# Changing an antibody Fv against a phage protein

The target was a phage protein: MAKLKRNIIQLVEDPKANEIKLQTYLTPHFISFEIVYEAMDLIDDIEDENSTMKPREIADRLMDMVVKIYDNQFAVKDLKERMHAPDGMNALREQVVFITQGQQTEETRNFIQNMK

Starting Fv, numbered sequentially along each chain: VH: EVQLQESGPSLVKPSQTLSLTCSVTGDSIKFHAWSWIRKFPGNKLEYMGYITNGGITNYHPSLKSRISITRDTSKNQYYLQLNSVTTEDTATYYCASGRPEVWGAGTTVTVSS VL: DIVLTQSPATLSVTPGDSVSLSCRASQSVSSHLHWYQQKSHESPRLLIKYASSRVSGIPSRFSGSGSGTDFTLSINSVETEDFGMYFCQQYYGRPQTFGGGTKLEIK

All structures and effects reported here came from computational prediction, and none was measured.

## Design 1: VH A33D, VH G98F, VL S30L, VL H32F

For predicted binding, these four changes were beneficial, and they became the working design. VH A33 and G98 had made no steady contact. In a shifted pose, VH D33 hydrogen-bonded to target N72, despite lying near the like-charged D71, and VH F98 rested against N72.

VL S30 and H32 both gave up hydrogen bonds to target D64. VL L30 only grazed the target, while VL F32 lay against D60, D64 and V76. Broader packing may have repaid the lost bonds, though no single change could be credited.

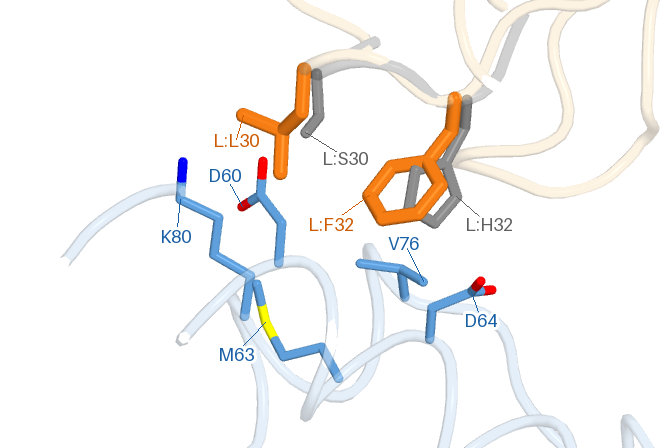
VL H32F and S30L near target D60, D64 and V76, with the old binder laid onto the new pose (old side chains gray, new orange, target blue). These views use one predicted model apiece and draw its polar contacts as dashes; the description keeps to bonds found in a majority of the models.

## Design 2: VH F31L, VH I56G, VH F98H, VL L30F

Against the working design, this set was predicted to leave a much poorer binder. VH F31, I56 and F98 had touched target F30, Q73 and N72, respectively. Smaller replacements may have thinned that packing while VL position 30 grew bulkier, but no reliable pose emerged to check this against.

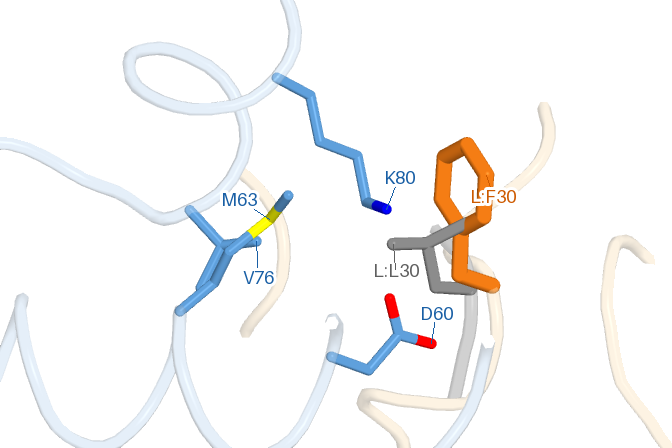
VL L30F beside target D60, M63, V76 and K80.

## Design 3: VH G54K, VH F98Y, VL Y50Q, VL G93D

With these changes, modelled binding came out weaker than for the working design. VH G54 had made a backbone hydrogen bond to target D71, whereas the lysine sat near target R6, a possible source of repulsion. VH Y98 stayed against N72, and VL position 50 remained marginal. VL D93 gained a salt bridge to target K77, but that attractive pairing did not rescue the set.

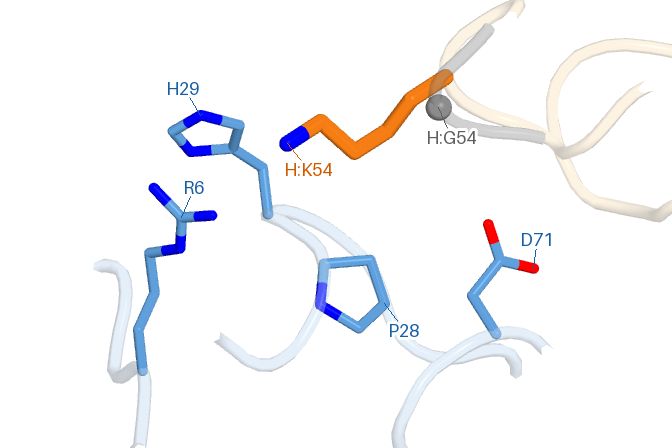
VH G54K with target R6, P28, H29 and D71.

## Design 4: VH F98L, VL R94L

The model suggested that this pair left affinity lower than before. VH L98 lost the phenylalanine's contact with target N72, while VL L94 touched A75 as the arginine had. A flat ring probably suited the asparagine's planar amide better than a branched chain, although removing the VL charge could also have mattered.

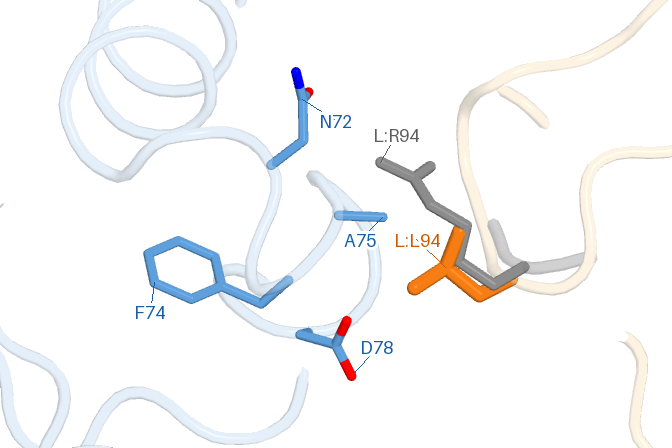
VL R94L near target N72, F74, A75 and D78.

## Design 5: VH N53K, VL Q96F

Against the target, this variant was predicted to perform better than the working design, and both changes were kept. VH N53 had hydrogen-bonded to target D71, and the lysine formed a salt bridge there instead, a natural match for a carboxylate. VL position 96 went from no steady contact to brushing A75.

Elsewhere, VH R99 paired with target D64, and VL R94 gained contact with F74 and a hydrogen bond to the Q73 backbone. The bridge to D71 was a plausible contributor, but it was not tested alone.

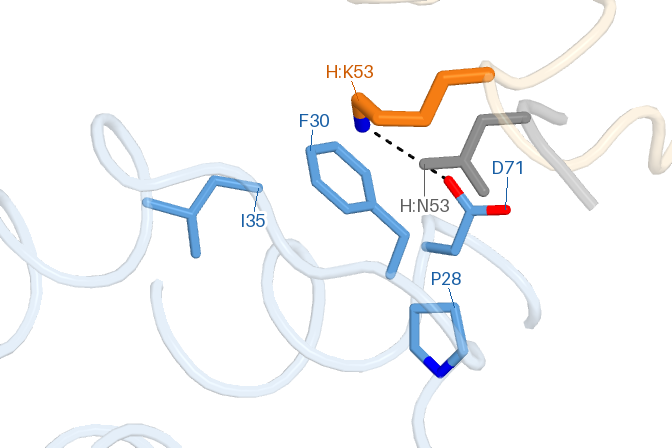
VH N53K with target P28, F30, I35 and D71.

## Design 6: VH R99D, VL Q27Y, VL Y92D, VL R94Y

The computed outcome was a greatly destabilized complex, with no dependable pose. VH R99 and VL R94 had formed salt bridges with target D64 and D78. Both positive charges disappeared, and one became negative. VL Y92, which had lain along target V76, K77 and K80, also lost its ring. Any of these could have hurt, while VL Q27 had been peripheral.

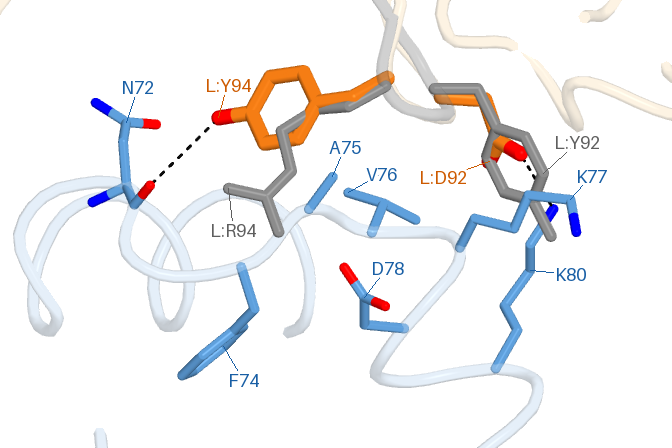
VL Y92D and R94Y beside target V76, K77, D78 and K80.

## Design 7: VH R99Y, VL F32V, VL G93S, VL F96V

For predicted binding, this combination was very harmful. The model could not place the Fv with confidence, so only the old contacts offered clues. Tyrosine could not reproduce the VH R99 salt bridge to target D64, and valine was probably too short to span D60, D64 and V76 as VL F32 had. VL G93 and F96 had touched only lightly.

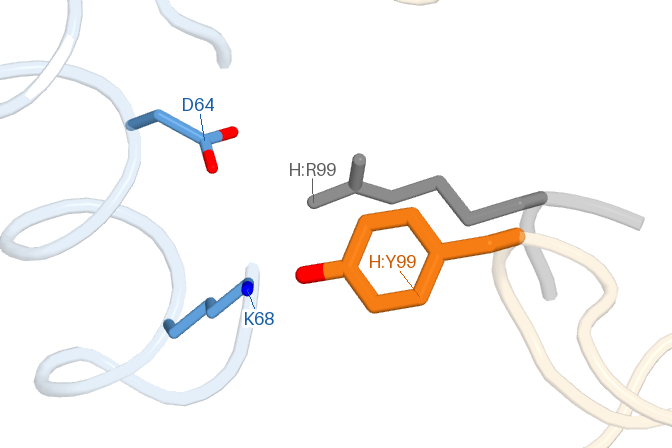
VH R99Y near target D64 and K68.

## Design 8: VL L30A, VL F32V, VL Y92L, VL R94D

These changes were predicted to leave a far poorer binder than the working design, and the pose was uncertain. VL positions 30, 32 and 92 all shrank, presumably covering less of the surface around target V76 and K80. VL R94D also put an acid where the arginine had paired with target D78, inviting repulsion.

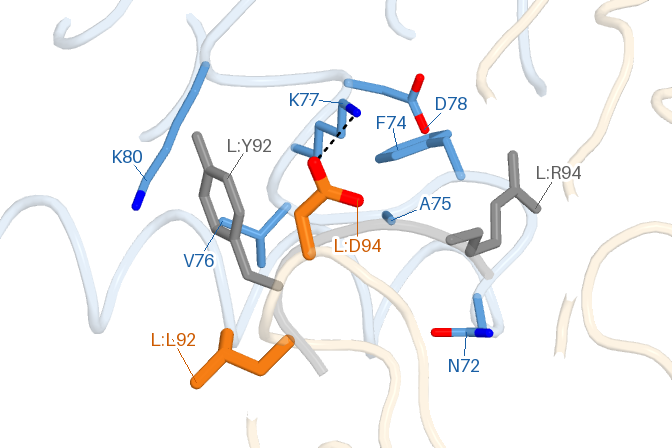
VL Y92L and R94D with target A75, V76, K77, D78 and K80.

## Design 9: VH D33E, VH Y50Q

With this pair, computed binding came out weaker. The longer VH E33 kept the hydrogen bond to target N72 and added packing, still close to D71. VH Y50 had leaned on N72 and hydrogen-bonded to its backbone, but glutamine scarcely reached it. VL R94 also traded its contacts with target Q73, F74 and A75 for a bond to the N72 backbone. Losing the tyrosine seemed the likelier cost.

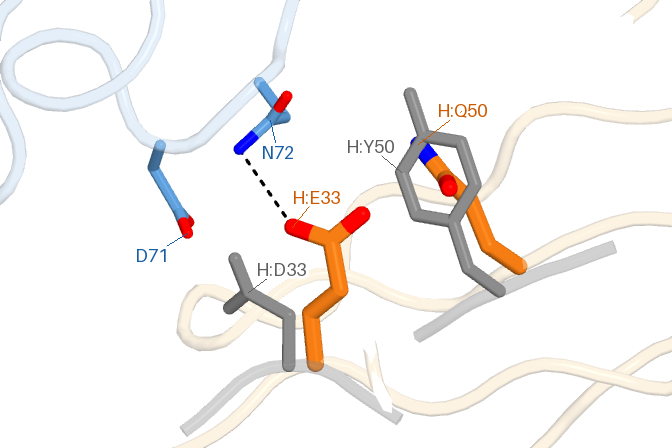
VH D33E and Y50Q beside target D71 and N72.

## Design 10: VH T52N, VL G93W

The model suggested that these changes left affinity far lower than before, and it gave no trustworthy pose. VH T52 had touched and hydrogen-bonded to target D71, while VL G93 had skimmed A75 and K77. Tryptophan may have crowded the neighboring VL Y92 backbone, but its effect could not be separated from the asparagine's.

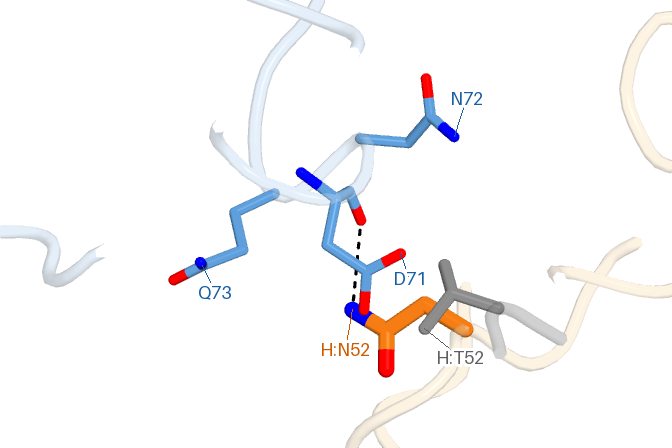
VH T52N near target D71, N72 and Q73.

## Design 11: VH Y50H, VH I56H, VL Y92Q, VL G93K

This variant was predicted to perform much worse than the working design, and its placement was unresolved. It replaced the tyrosines that had met target N72 and V76–K77, along with the isoleucine against Q73. Besides the likely loss of packing, VL K93 may have brought positive charge too close to target K77.

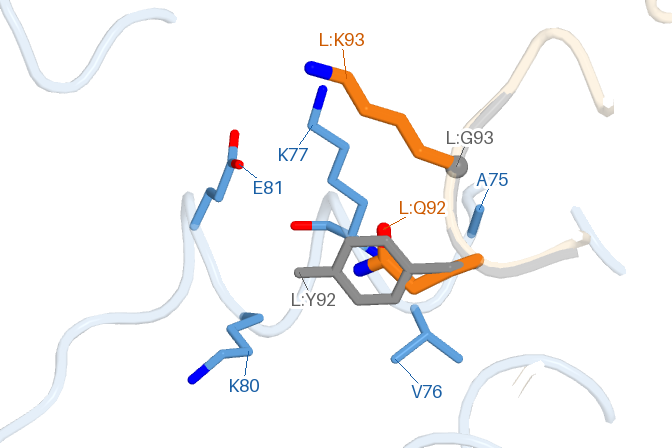
VL Y92Q and G93K near target V76, K77 and K80, with the variant laid onto the earlier design's pose.

## Design 12: VH F31Y, VH I56L, VH R99I, VL R94S

In the prediction, this set strongly destabilized the complex, and the pose moved. VH L56 preserved the contact with target Q73, but VH Y31 lost F30, and VH I99 neither bridged to D64 nor found another partner. VL S94 merely brushed A75, where arginine had engaged Q73, F74, A75 and D78. Serine apparently lacked the reach and charge for that job, though the other losses could have contributed.

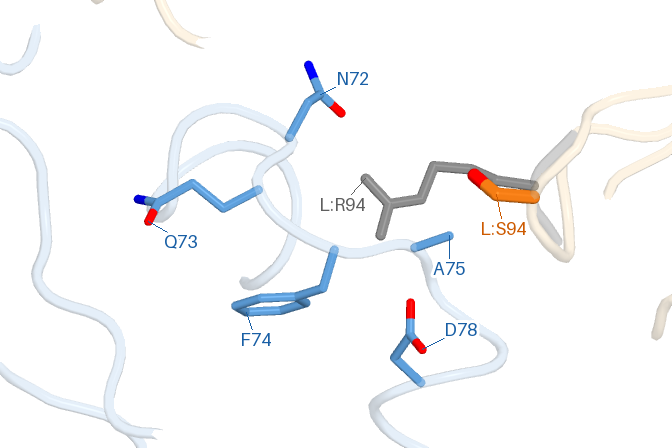
VL R94S with target Q73, F74, A75 and D78.

## Design 13: VH R99W, VL L30V

For modelled binding, this pair was harmful. VH R99 had bridged to target D64 while sitting near the like-charged K68. Tryptophan lay against K68, giving up the attraction along with the possible repulsion. VL V30 touched target D60, whereas leucine had touched K80. The contacts did not show which exchange cost more.

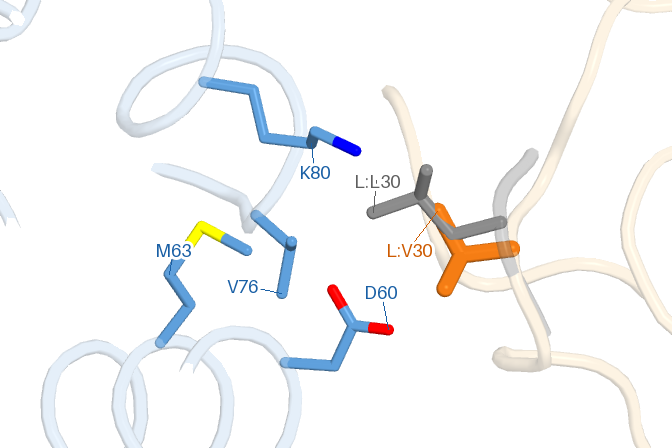
VL L30V beside target D60, M63, V76 and K80.

## Design 14: VH H32I, VH F98L, VL L30R, VL Y92R

Against the working design, these changes were predicted to leave a much poorer binder, without a credible pose. VH H32 had made no steady contact, but VH F98L again removed the ring beside target N72. Both new VL arginines replaced residues that had touched target K80, so charge repulsion was a reasonable suspicion.

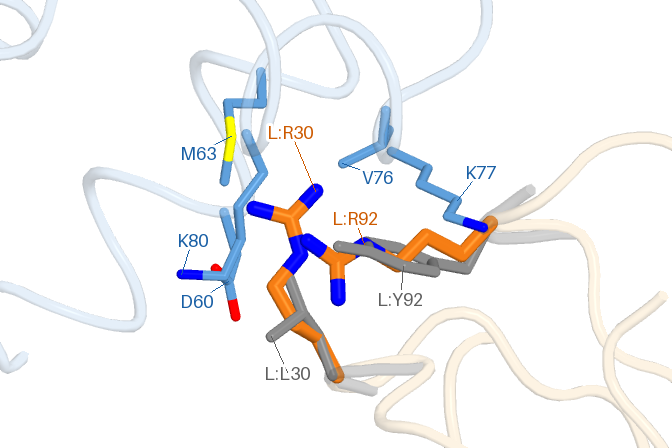
VL Y92R and L30R near target K77 and K80, with the variant laid onto the earlier design's pose.

## Design 15: VH Y50S, VL F32M, VL Y50T, VL Y91S

With these four aromatics replaced, predicted binding came out far weaker. VH S50 lost target N72, and VL M32 kept V76 but let go of D60 and D64. The faint contacts at VL positions 50 and 91 vanished. Even the unchanged VL Y92 lost its backbone bond to V76, suggesting that the rings had helped seat neighboring residues.

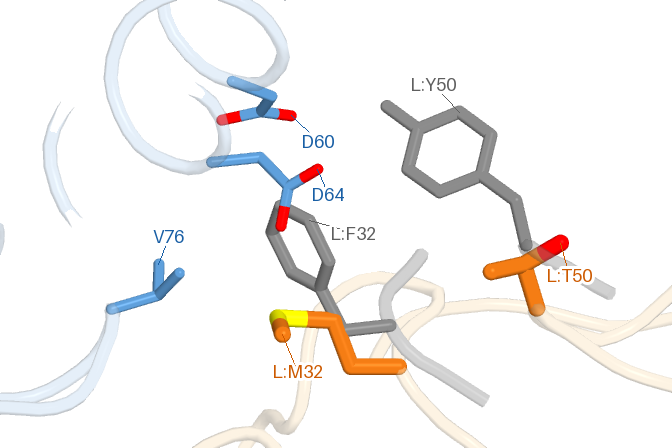
VL F32M and Y50T with target D60, D64 and V76.

## Design 16: VH Y50L, VH T52H, VH F98Y, VL Y91R

The model suggested that this set left affinity much lower, and it settled on no convincing pose. All three VH changes fell at residues touching target D71 or N72, and leucine had no hydroxyl to offer the N72 backbone. VL Y91 had only skirted D64. Disruption around N72 was plausible but unconfirmed.

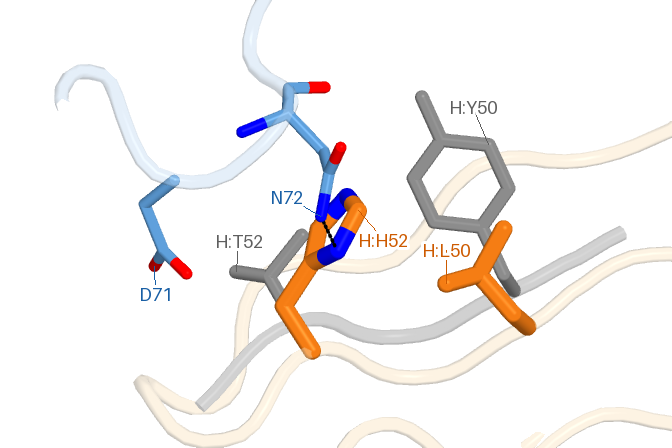
VH T52H and Y50L beside target D71 and N72.

## Design 17: VH T52I, VH G54S

This variant was predicted to perform better than the working design, and it took over that role. Both positions lost their hydrogen bonds to target D71: VH I52 lightly touched D71, N72 and Q73, and VH S54 had no steady contact. VH K53, however, added packing and a backbone hydrogen bond to its D71 salt bridge.

A better-seated lysine may have helped, but the contacts did not fully explain the gain. VH F31, I56 and R99 also lost their interactions with target F30, Q73 and D64, respectively.

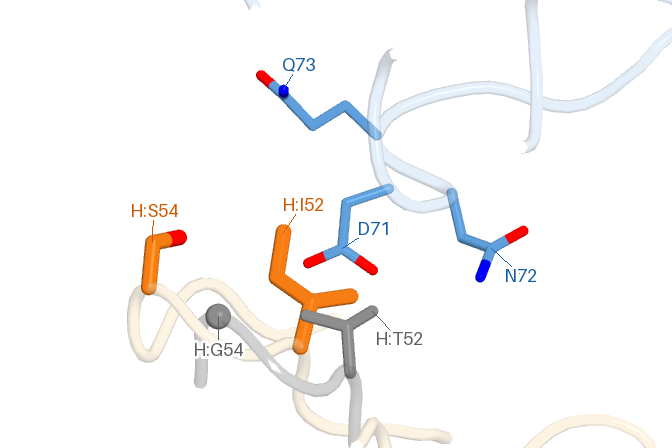
VH T52I and G54S near target D71, N72 and Q73.

## Design 18: VH D33A, VH K53N, VL L30S, VL F32L

The computed outcome was a much less stable complex. VH A33 lost the hydrogen bond to target N72, and VH N53 stayed against D71 without the salt bridge. VH Y50 also came away from N72. VL S30 exchanged packing against D60 for a hydrogen bond to K80, while VL L32 kept the phenylalanine's partners. The VH R99 bridge to D64 returned, yet the weakened hold on D71 and N72 probably outweighed it.

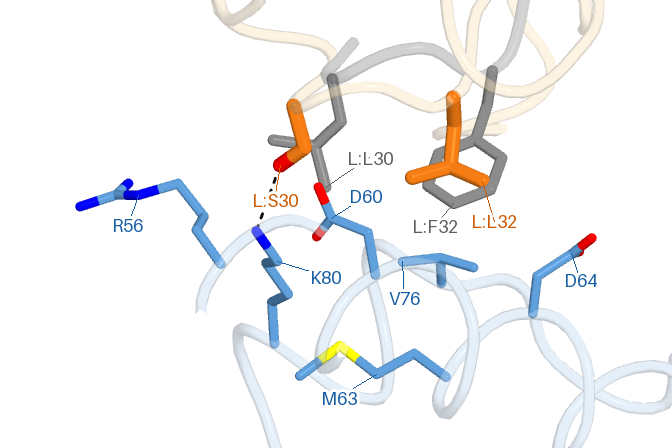
VL F32L and L30S with target D60, D64, V76 and K80.

## What the predictions favored

Design 17 was the best overall, with a confidently modelled interface and far better predicted binding than the start. It carried VH A33D, T52I, N53K, G54S and G98F, plus VL S30L, H32F and Q96F.

Its sequence: VH: EVQLQESGPSLVKPSQTLSLTCSVTGDSIKFHDWSWIRKFPGNKLEYMGYIIKSGITNYHPSLKSRISITRDTSKNQYYLQLNSVTTEDTATYYCASFRPEVWGAGTTVTVSS VL: DIVLTQSPATLSVTPGDSVSLSCRASQSVLSFLHWYQQKSHESPRLLIKYASSRVSGIPSRFSGSGSGTDFTLSINSVETEDFGMYFCQQYYGRPFTFGGGTKLEIK

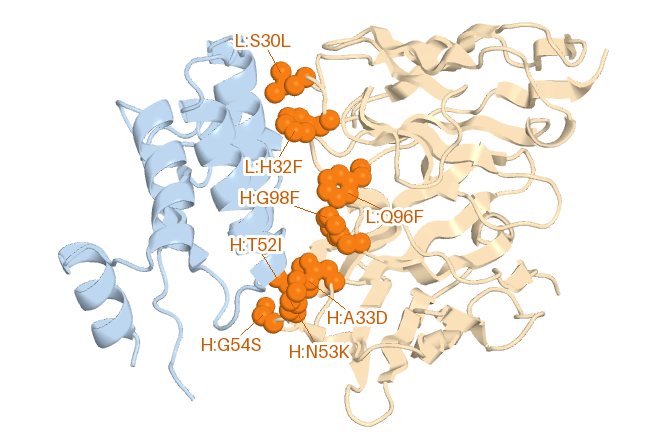
The whole final complex, with the target pale blue, the binder pale orange and side chains that differ from the start as orange spheres.

The predictions favored a close hold on the target's D71–A75 loop. That meant a positive side chain at VH 53 for D71, and a hydrogen-bonding aspartate at VH 33, tyrosine at VH 50 and phenylalanine at VH 98 around N72. A long, basic side chain at VL 94 reached along Q73–A75 to D78.

On the adjoining helices, they favored leucine at VL 30 against D60 and phenylalanine at VL 32 across D60, D64 and V76. VL Y92 covered V76, K77 and K80, with its backbone bonded to the V76–K77 backbone.

Sets that stripped these rings, replaced VL R94 or VH R99, or put positive charge near target R6, K77 or K80 all fared worse, although the VH R99 salt bridge itself was dispensable. Because changes always came in groups, these preferences remained inferences about individual positions.